# Nanobody substitutions against a bacterial carrier domain-containing protein

Target, a bacterial carrier domain-containing protein: MNERELIAGFIQELINEPVSDHASNLFEQGFLTSLDVLDLLAFLENTFGLEISEEDVDMESFGTIDGLVGLVERKRNLGVRQ

Starting nanobody, numbered sequentially: QVQLQESGGGLVQAGGSLRLSCAASGTTFSDHVDGWYRQAPGKQREWVAGITTRGRILYADFVKGRFTISRDNAKNTVFLQMNSLKPEDTAVYYCNRKIFRGGRILSPWGKGTQVTVSS

Computed backbone of the complex, before any changes:
């Protein structure tokens, strides 16, 4: 299962709603709250073996599946090169 | 501002156990995610275990079955019970708390506690 599928699956489980538009900002639409940000960070770290810091979180992109996929890809590329 | 202090590390023989503690101070009322990480010499720091805001417990694949994370919110303390320790578990162990406030993630780290597992 690829990164996008894992992220989309978790988001849909978290909000209990399907998400077809991966560019849609789920905070702006009211599906995600500040509580969900923290659980989402925990999911990303556990699932992909990453360390996500304050500097990695930009709420405009963090609220979309596209943005989360991009974050994971960036962090995995940095980790591989180390 | 939130501060974290780890304790409970030390030298232990392979097969042994240690219980790490992470005491948090500064603020205690906000939602947070707690995690344990470790860093061995010459390696990147890696996630070990976590407790989500809603209380879901998560483990990295390499520690499943050997370590247990727990949290005592009344004492504002997070624990890592480490059993069946192996030499490859030797590392500095850090706790980390993530707090979301004012549209930002605050993610303080402790100073770390050394765990050394001899063969």

All structures and changes in binding described here are computed, not measured.

## Round 1: D31N/H32Y

If D31N/H32Y is made in CDR1, the binder is predicted to bind the target about equally well. Neither the starting design nor the variant adopts a reliable pose, so their contacts cannot be compared. The starting design remains the reference, the best design so far.

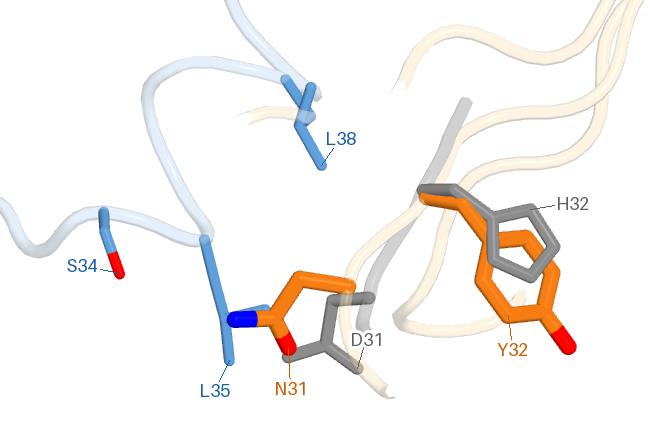
D31N/H32Y near target S34, L35 and L38, with old side chains gray, new ones orange and target residues blue. The close-ups each come from a single predicted structure, whose polar contacts are dashed; the text goes by what most predictions agree on, which may be fewer bonds.

## Round 2: I105V

The I105V substitution in CDR3 spares predicted affinity for the target. The smaller V105 rests against target L41 and V57, a hydrophobic setting that suits it, but the reference offers no dependable pose for comparison. I105 is retained.

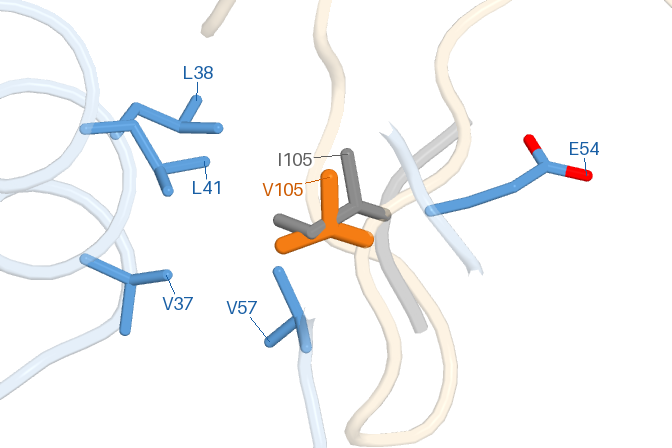
I105V with target V37, L38, L41, E54 and V57.

## Round 3: I99L/G103H

Engineered into the reference, I99L/G103H tightens predicted binding. A credible pose emerges in which these CDR3 residues make only glancing contact, L99 with target L38 and H103 with target E54. Such light contacts hardly explain the gain, which may instead reflect loop shape. The variant becomes the reference.

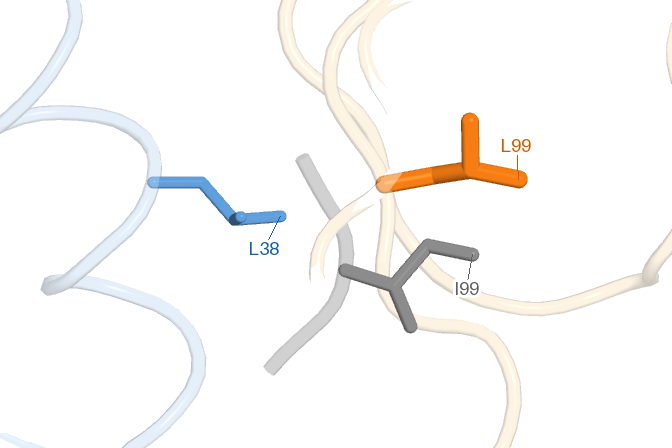
I99L beside target L38.

## Round 4: D31T/R54A

For D31T/R54A, predicted binding holds. T31 lies against target L35 as D31 does, and neither arginine nor alanine at CDR2 position 54 makes a persistent contact. Binder R104 gains packing against target E54, with no net benefit, and the reference is unchanged.

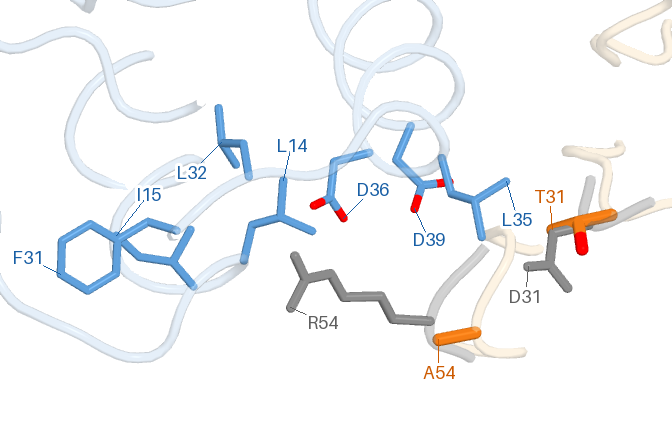
D31T/R54A with target residues including L35, D36 and D39.

## Round 5: D31N/L106P

If D31N/L106P is made, the binder is expected to bind far worse. In the reference, D31 meets target L35 and L106 has no stable contact, while the variant cannot be placed reliably. Proline restricts the backbone and may distort CDR3, although the pair does not isolate its effect. Neither substitution is kept.

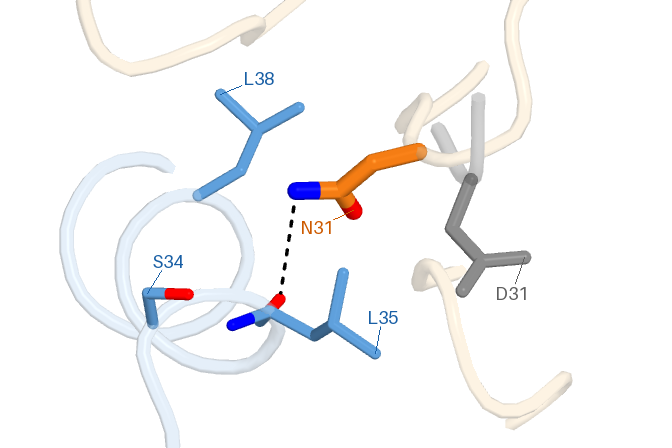
D31N near target S34, L35 and L38.

## Round 6: T53Y/F100M

The T53Y/F100M pair severely compromises predicted affinity, leaving no well-defined pose. In the reference, T53 of CDR2 fits against target L38 and D39 and hydrogen-bonds to D39, while F100 of CDR3 covers target L35 and L38. Tyrosine may be too large for the threonine site, and flexible methionine may replace a flat ring poorly. The pair is dropped.

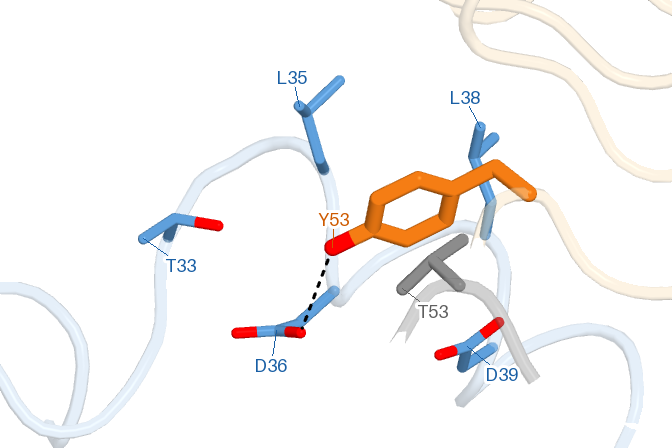
T53Y with target T33, L35, D36, L38 and D39.

## Round 7: T52K/R54W

Introduced into CDR2 of the reference, T52K/R54W greatly loosens predicted binding. T52 originally sits against target D39, R54 has no lasting contact, and the variant has no trustworthy pose. Lysine could in principle pair with that aspartate, but the added bulk at either position may crowd the loop. The reference stands.

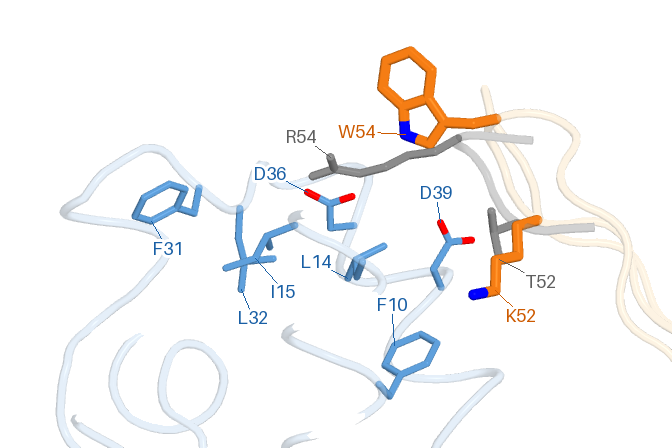
T52K/R54W with target residues including L14, F31, D36 and D39.

## Round 8: V33S/F100Y

With V33S/F100Y, predicted binding worsens sharply and the pose becomes uncertain. In the reference, V33 of CDR1 packs against target L38 and D39, and F100 against target L35 and L38. Each substitution brings a hydroxyl to a leucine-rich helical surface, where burying it is plausibly costly. Neither is carried forward.

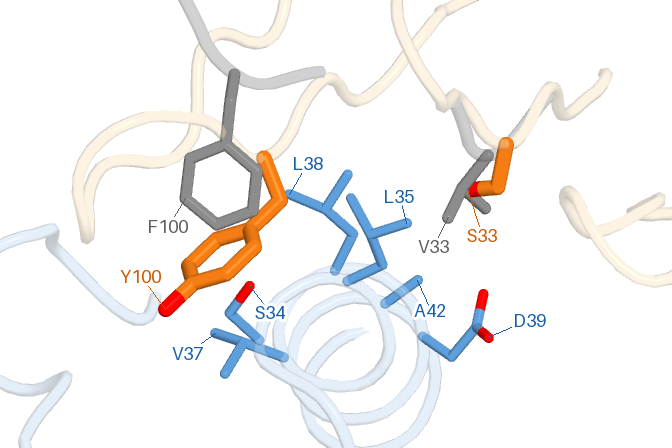
V33S/F100Y laid onto the earlier pose, with target residues including L35, L38 and D39.

## Round 9: D31N/H32A

If D31N/H32A is made, the binder is predicted to bind better. N31 keeps the contact with target L35, while A32 gives up the faint contact of H32 with target L38. Removing a negative charge near an acidic target may help, but round 1 includes D31N without benefit, so alanine or the altered background may matter. The variant becomes the reference.

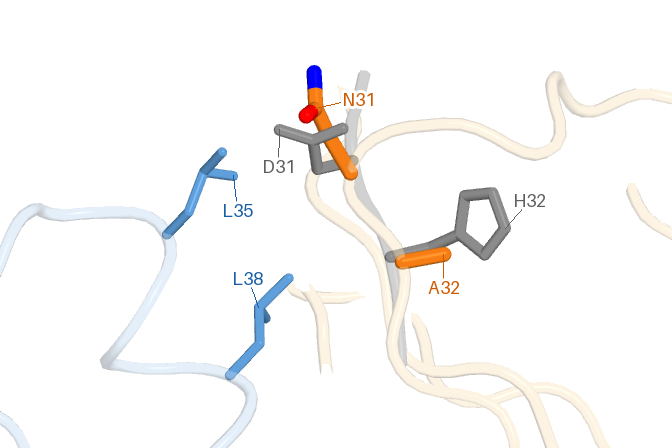
D31N/H32A beside target L35 and L38.

## Round 10: H103G/L106I

The H103G/L106I pair in CDR3 markedly compromises predicted affinity. Neither position engages the target consistently in the reference, yet the variant lacks a reliable pose. The contacts do not explain this result, and the pair is set aside.

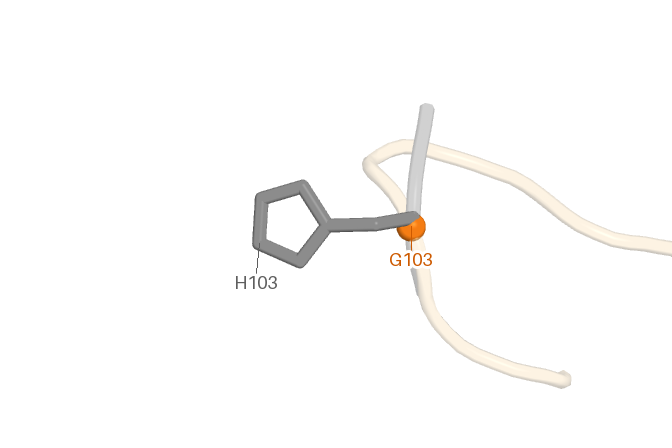
H103G laid onto the earlier pose, with no target residue close enough to draw.

## Round 11: R54Y/L99I

Engineered into the reference, R54Y/L99I substantially loosens predicted binding and leaves the pose unresolved. L99 only grazes target L38, but R54 now forms a salt bridge with target D36, packs against target L14 and hydrogen-bonds to the backbone of target L14 and F31. Tyrosine cannot supply that charge. Since alanine is tolerated in round 4, when R54 is unengaged, aromatic bulk may also matter. The reference is retained.

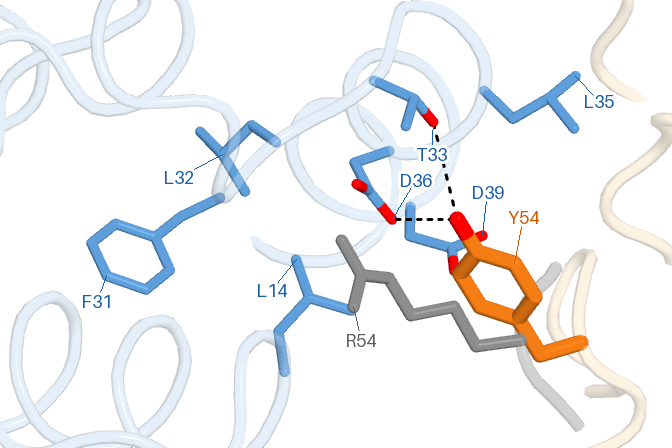
R54Y with target residues including L14, F31, D36 and D39.

## Round 12: G55D/L106I

With G55D/L106I, predicted binding improves. Neither CDR2 position 55 nor CDR3 position 106 makes a sustained contact before or after, so the gain has no evident source at the interface. L106I, part of the unfavorable pair in round 10, is acceptable in this combination. Both substitutions enter the reference.

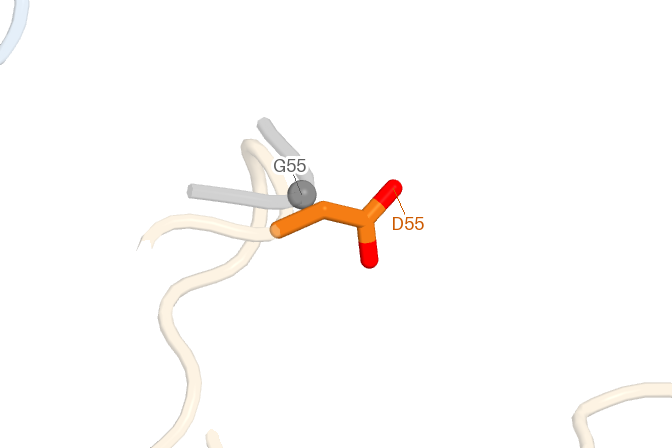
G55D, with no target residue close enough to draw.

## Round 13: I57L/L99I/R101Y/H103G

If I57L/L99I/R101Y/H103G is made, the binder is expected to bind better. Positions 57 and 101 stay clear of the target, position 99 still brushes target L38, and G103 now lightly touches target M59. The pose shifts: binder V33 trades target D39 for A42, and framework Y37 moves its hydrogen bond and packing from target N46 to E45.

Valine suits an alanine neighbor, and a tyrosine hydroxyl suits a carboxylate, so the new seating may account for the gain, though no single substitution can be credited. All four are carried forward, restoring the starting residues at 99 and 103.

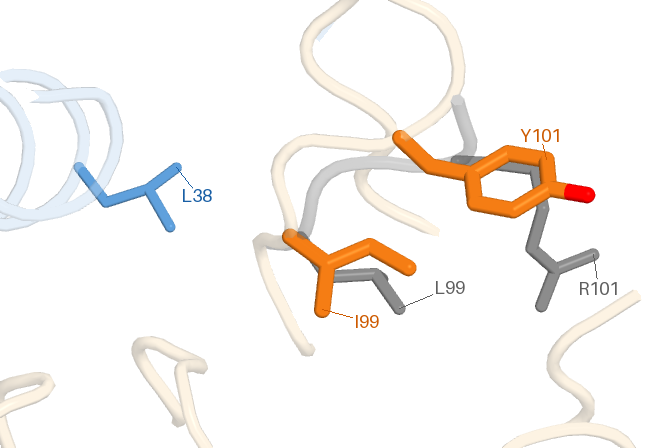
L99I and R101Y with target L38, the old binder laid onto the new pose.

## Round 14: K98I

The K98I substitution in CDR3 strongly compromises predicted affinity. K98 lays its aliphatic chain against target L41 and I52, while its amine forms a salt bridge with target E45 and a hydrogen bond to the I52 backbone. Isoleucine offers only packing, now against target L38 and A42. The pose moves, and binder Y37 loses target E45 and E51. The site appears to need both the reach and the charge of lysine, which is retained.

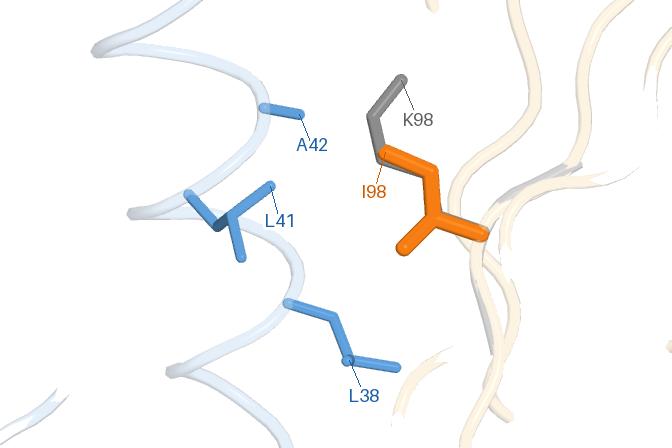
K98I with target L38, L41 and A42, the old binder laid onto the new pose.

## Round 15: L58K/R104K

Built into the reference, L58K/R104K greatly loosens predicted binding. L58 of CDR2 rests on target A42 and N46, whereas K58 forms a salt bridge with target E13. K104 loses the marginal contact of R104 with target M59. In the shifted pose, binder V33 and Y37 return to target D39 and N46. The new ion pair apparently fails to compensate for the displaced packing, and the variant is discarded.

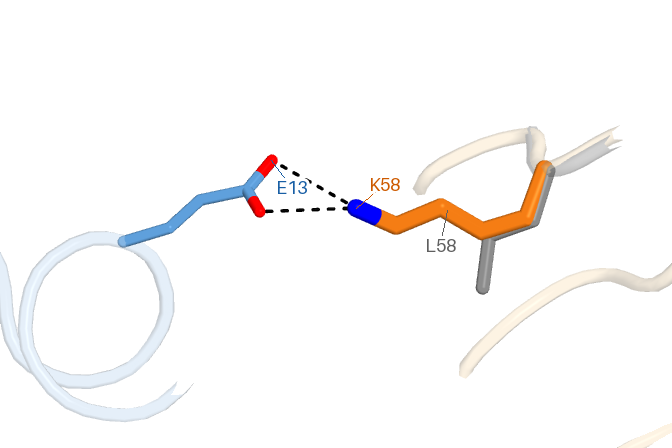
L58K with target E13, the old binder laid onto the new pose.

## Round 16: V33L/S107K

For V33L/S107K, predicted binding falls steeply. L33 contacts target D39 and A42 in place of L38 and A42. S107 of CDR3 shares backbone hydrogen bonding with target E54, which K107 exchanges for salt bridges to target E45 and E51 and contacts with L41 and I52. This is largely the site that binder K98 occupies in the reference, suggesting competition. The binder shifts, its Y37 leaves target E45 and E51, and the pair is not kept.

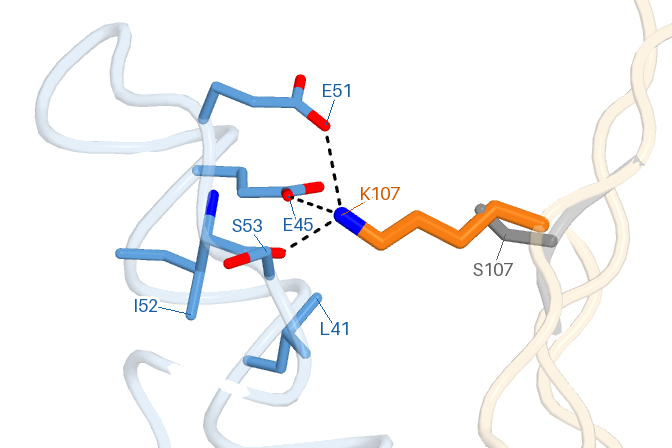
S107K with target L41, E45, E51, I52 and S53, the old binder laid onto the new pose.

## Round 17: S107R/P108F

If S107R/P108F is made, the binder is predicted to bind far worse. R107 likewise abandons target E54 for a salt bridge with target E45 and a hydrogen bond to the I52 backbone. Position 108 makes no regular contact as either residue. The pose again shifts, separating binder Y37 from target E45. Long cationic side chains at 107 thus seem disruptive, although neither is tested alone. The reference stands.

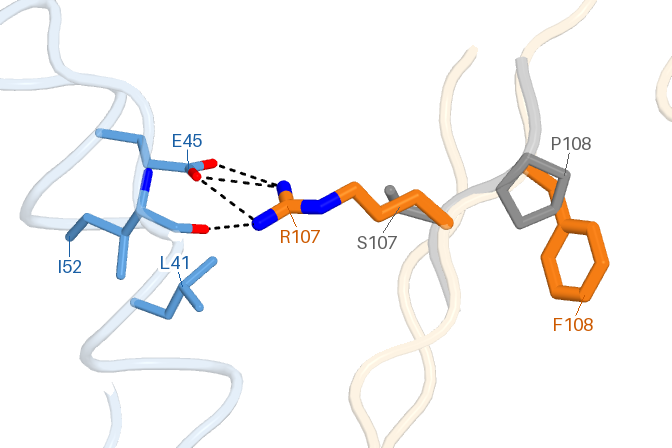
S107R/P108F with target L41, E45 and I52, the old binder laid onto the new pose.

## Round 18: T52F/F100L

The T52F/F100L pair heavily compromises predicted affinity. T52 only skims target D39 and A42, whereas F52 packs against these and target F10 and F43. L100 meets target L38 instead of F27 and S34, the partners of F100 in the reference. The binder is displaced, and its Y37 loses target E45 and E51. Extra packing at 52 seems not to offset these losses, and both substitutions are dropped.

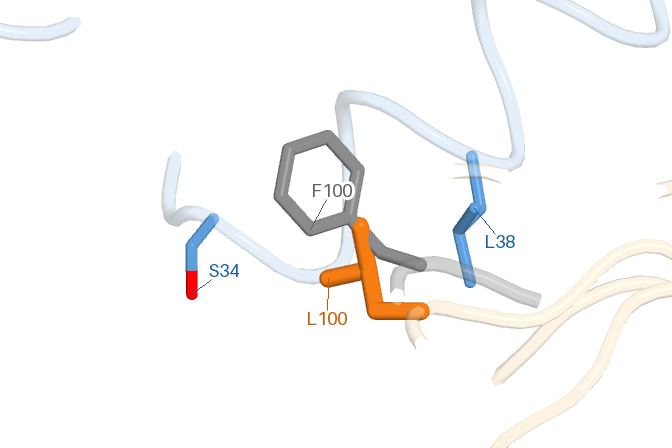
F100L with target S34 and L38, the old binder laid onto the new pose.

## Round 19: S107T

Engineered into the reference, S107T tightens predicted binding. Threonine preserves the backbone hydrogen bonding with target E54 and adds packing against target S53 and E54, although binder I105 loses contact with target V57. The extra methyl group plausibly fills space while the short, branched side chain supports an extended backbone. The substitution is kept.

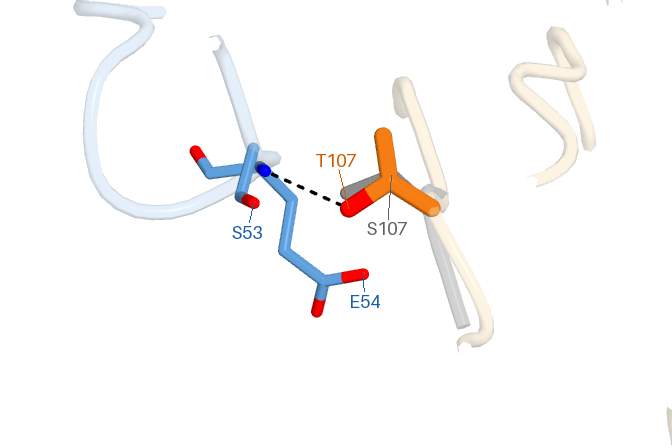
S107T with target S53 and E54.

## The resulting design: D31N/H32A/G55D/I57L/R101Y/L106I/S107T

The round 19 variant is the best overall, with a confidently modelled interface and far better predicted binding than the start.

Final sequence: QVQLQESGGGLVQAGGSLRLSCAASGTTFSNAVDGWYRQAPGKQREWVAGITTRDRLLYADFVKGRFTISRDNAKNTVFLQMNSLKPEDTAVYYCNRKIFYGGRIITPWGKGTQVTVSS

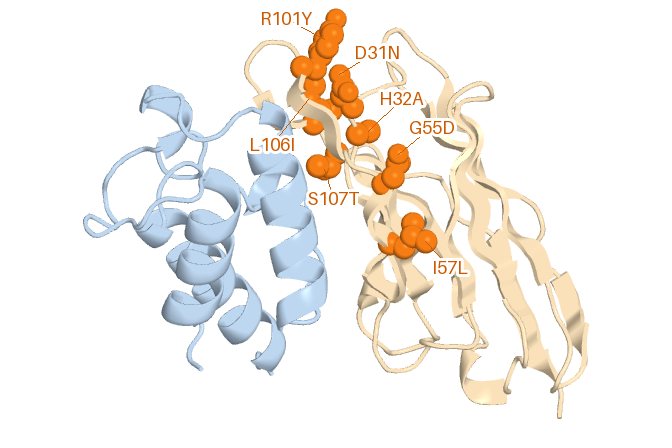
The final complex, with the target pale blue, the binder pale orange and side chains that differ from the start as orange spheres.

## What the target wants from a binder

The predictions favor nonpolar cover for the target's helical surface, with polar partners for the acidic residues beside it. Binder V33, L58 and I105 supply aliphatic packing across target L38, L41, A42 and N46, and F100 presents a ring to target F27, S34 and F62. N31 rests on target L35. In CDR2, small T53 hydrogen-bonds to target D39, and cationic R54 pairs with target D36 and D39.

The clearest preferences, each isolated by a single substitution, are lysine over isoleucine at 98, reaching target E45 and the I52 backbone, and threonine over serine at 107, beside target S53 and E54. The framework also participates: Y37 and W47 meet target E45, R45 pairs with target E51, and W109 hydrogen-bonds to target S53.

On the weaker evidence of combined substitutions, the predictions disfavor bulky residues at 52 and 53, aromatics at 54, replacement of V33 or F100, proline at 106, and long cationic side chains at 58 or 107. Despite the target's acidity, added salt bridges bring no predicted benefit when they come with a displaced pose.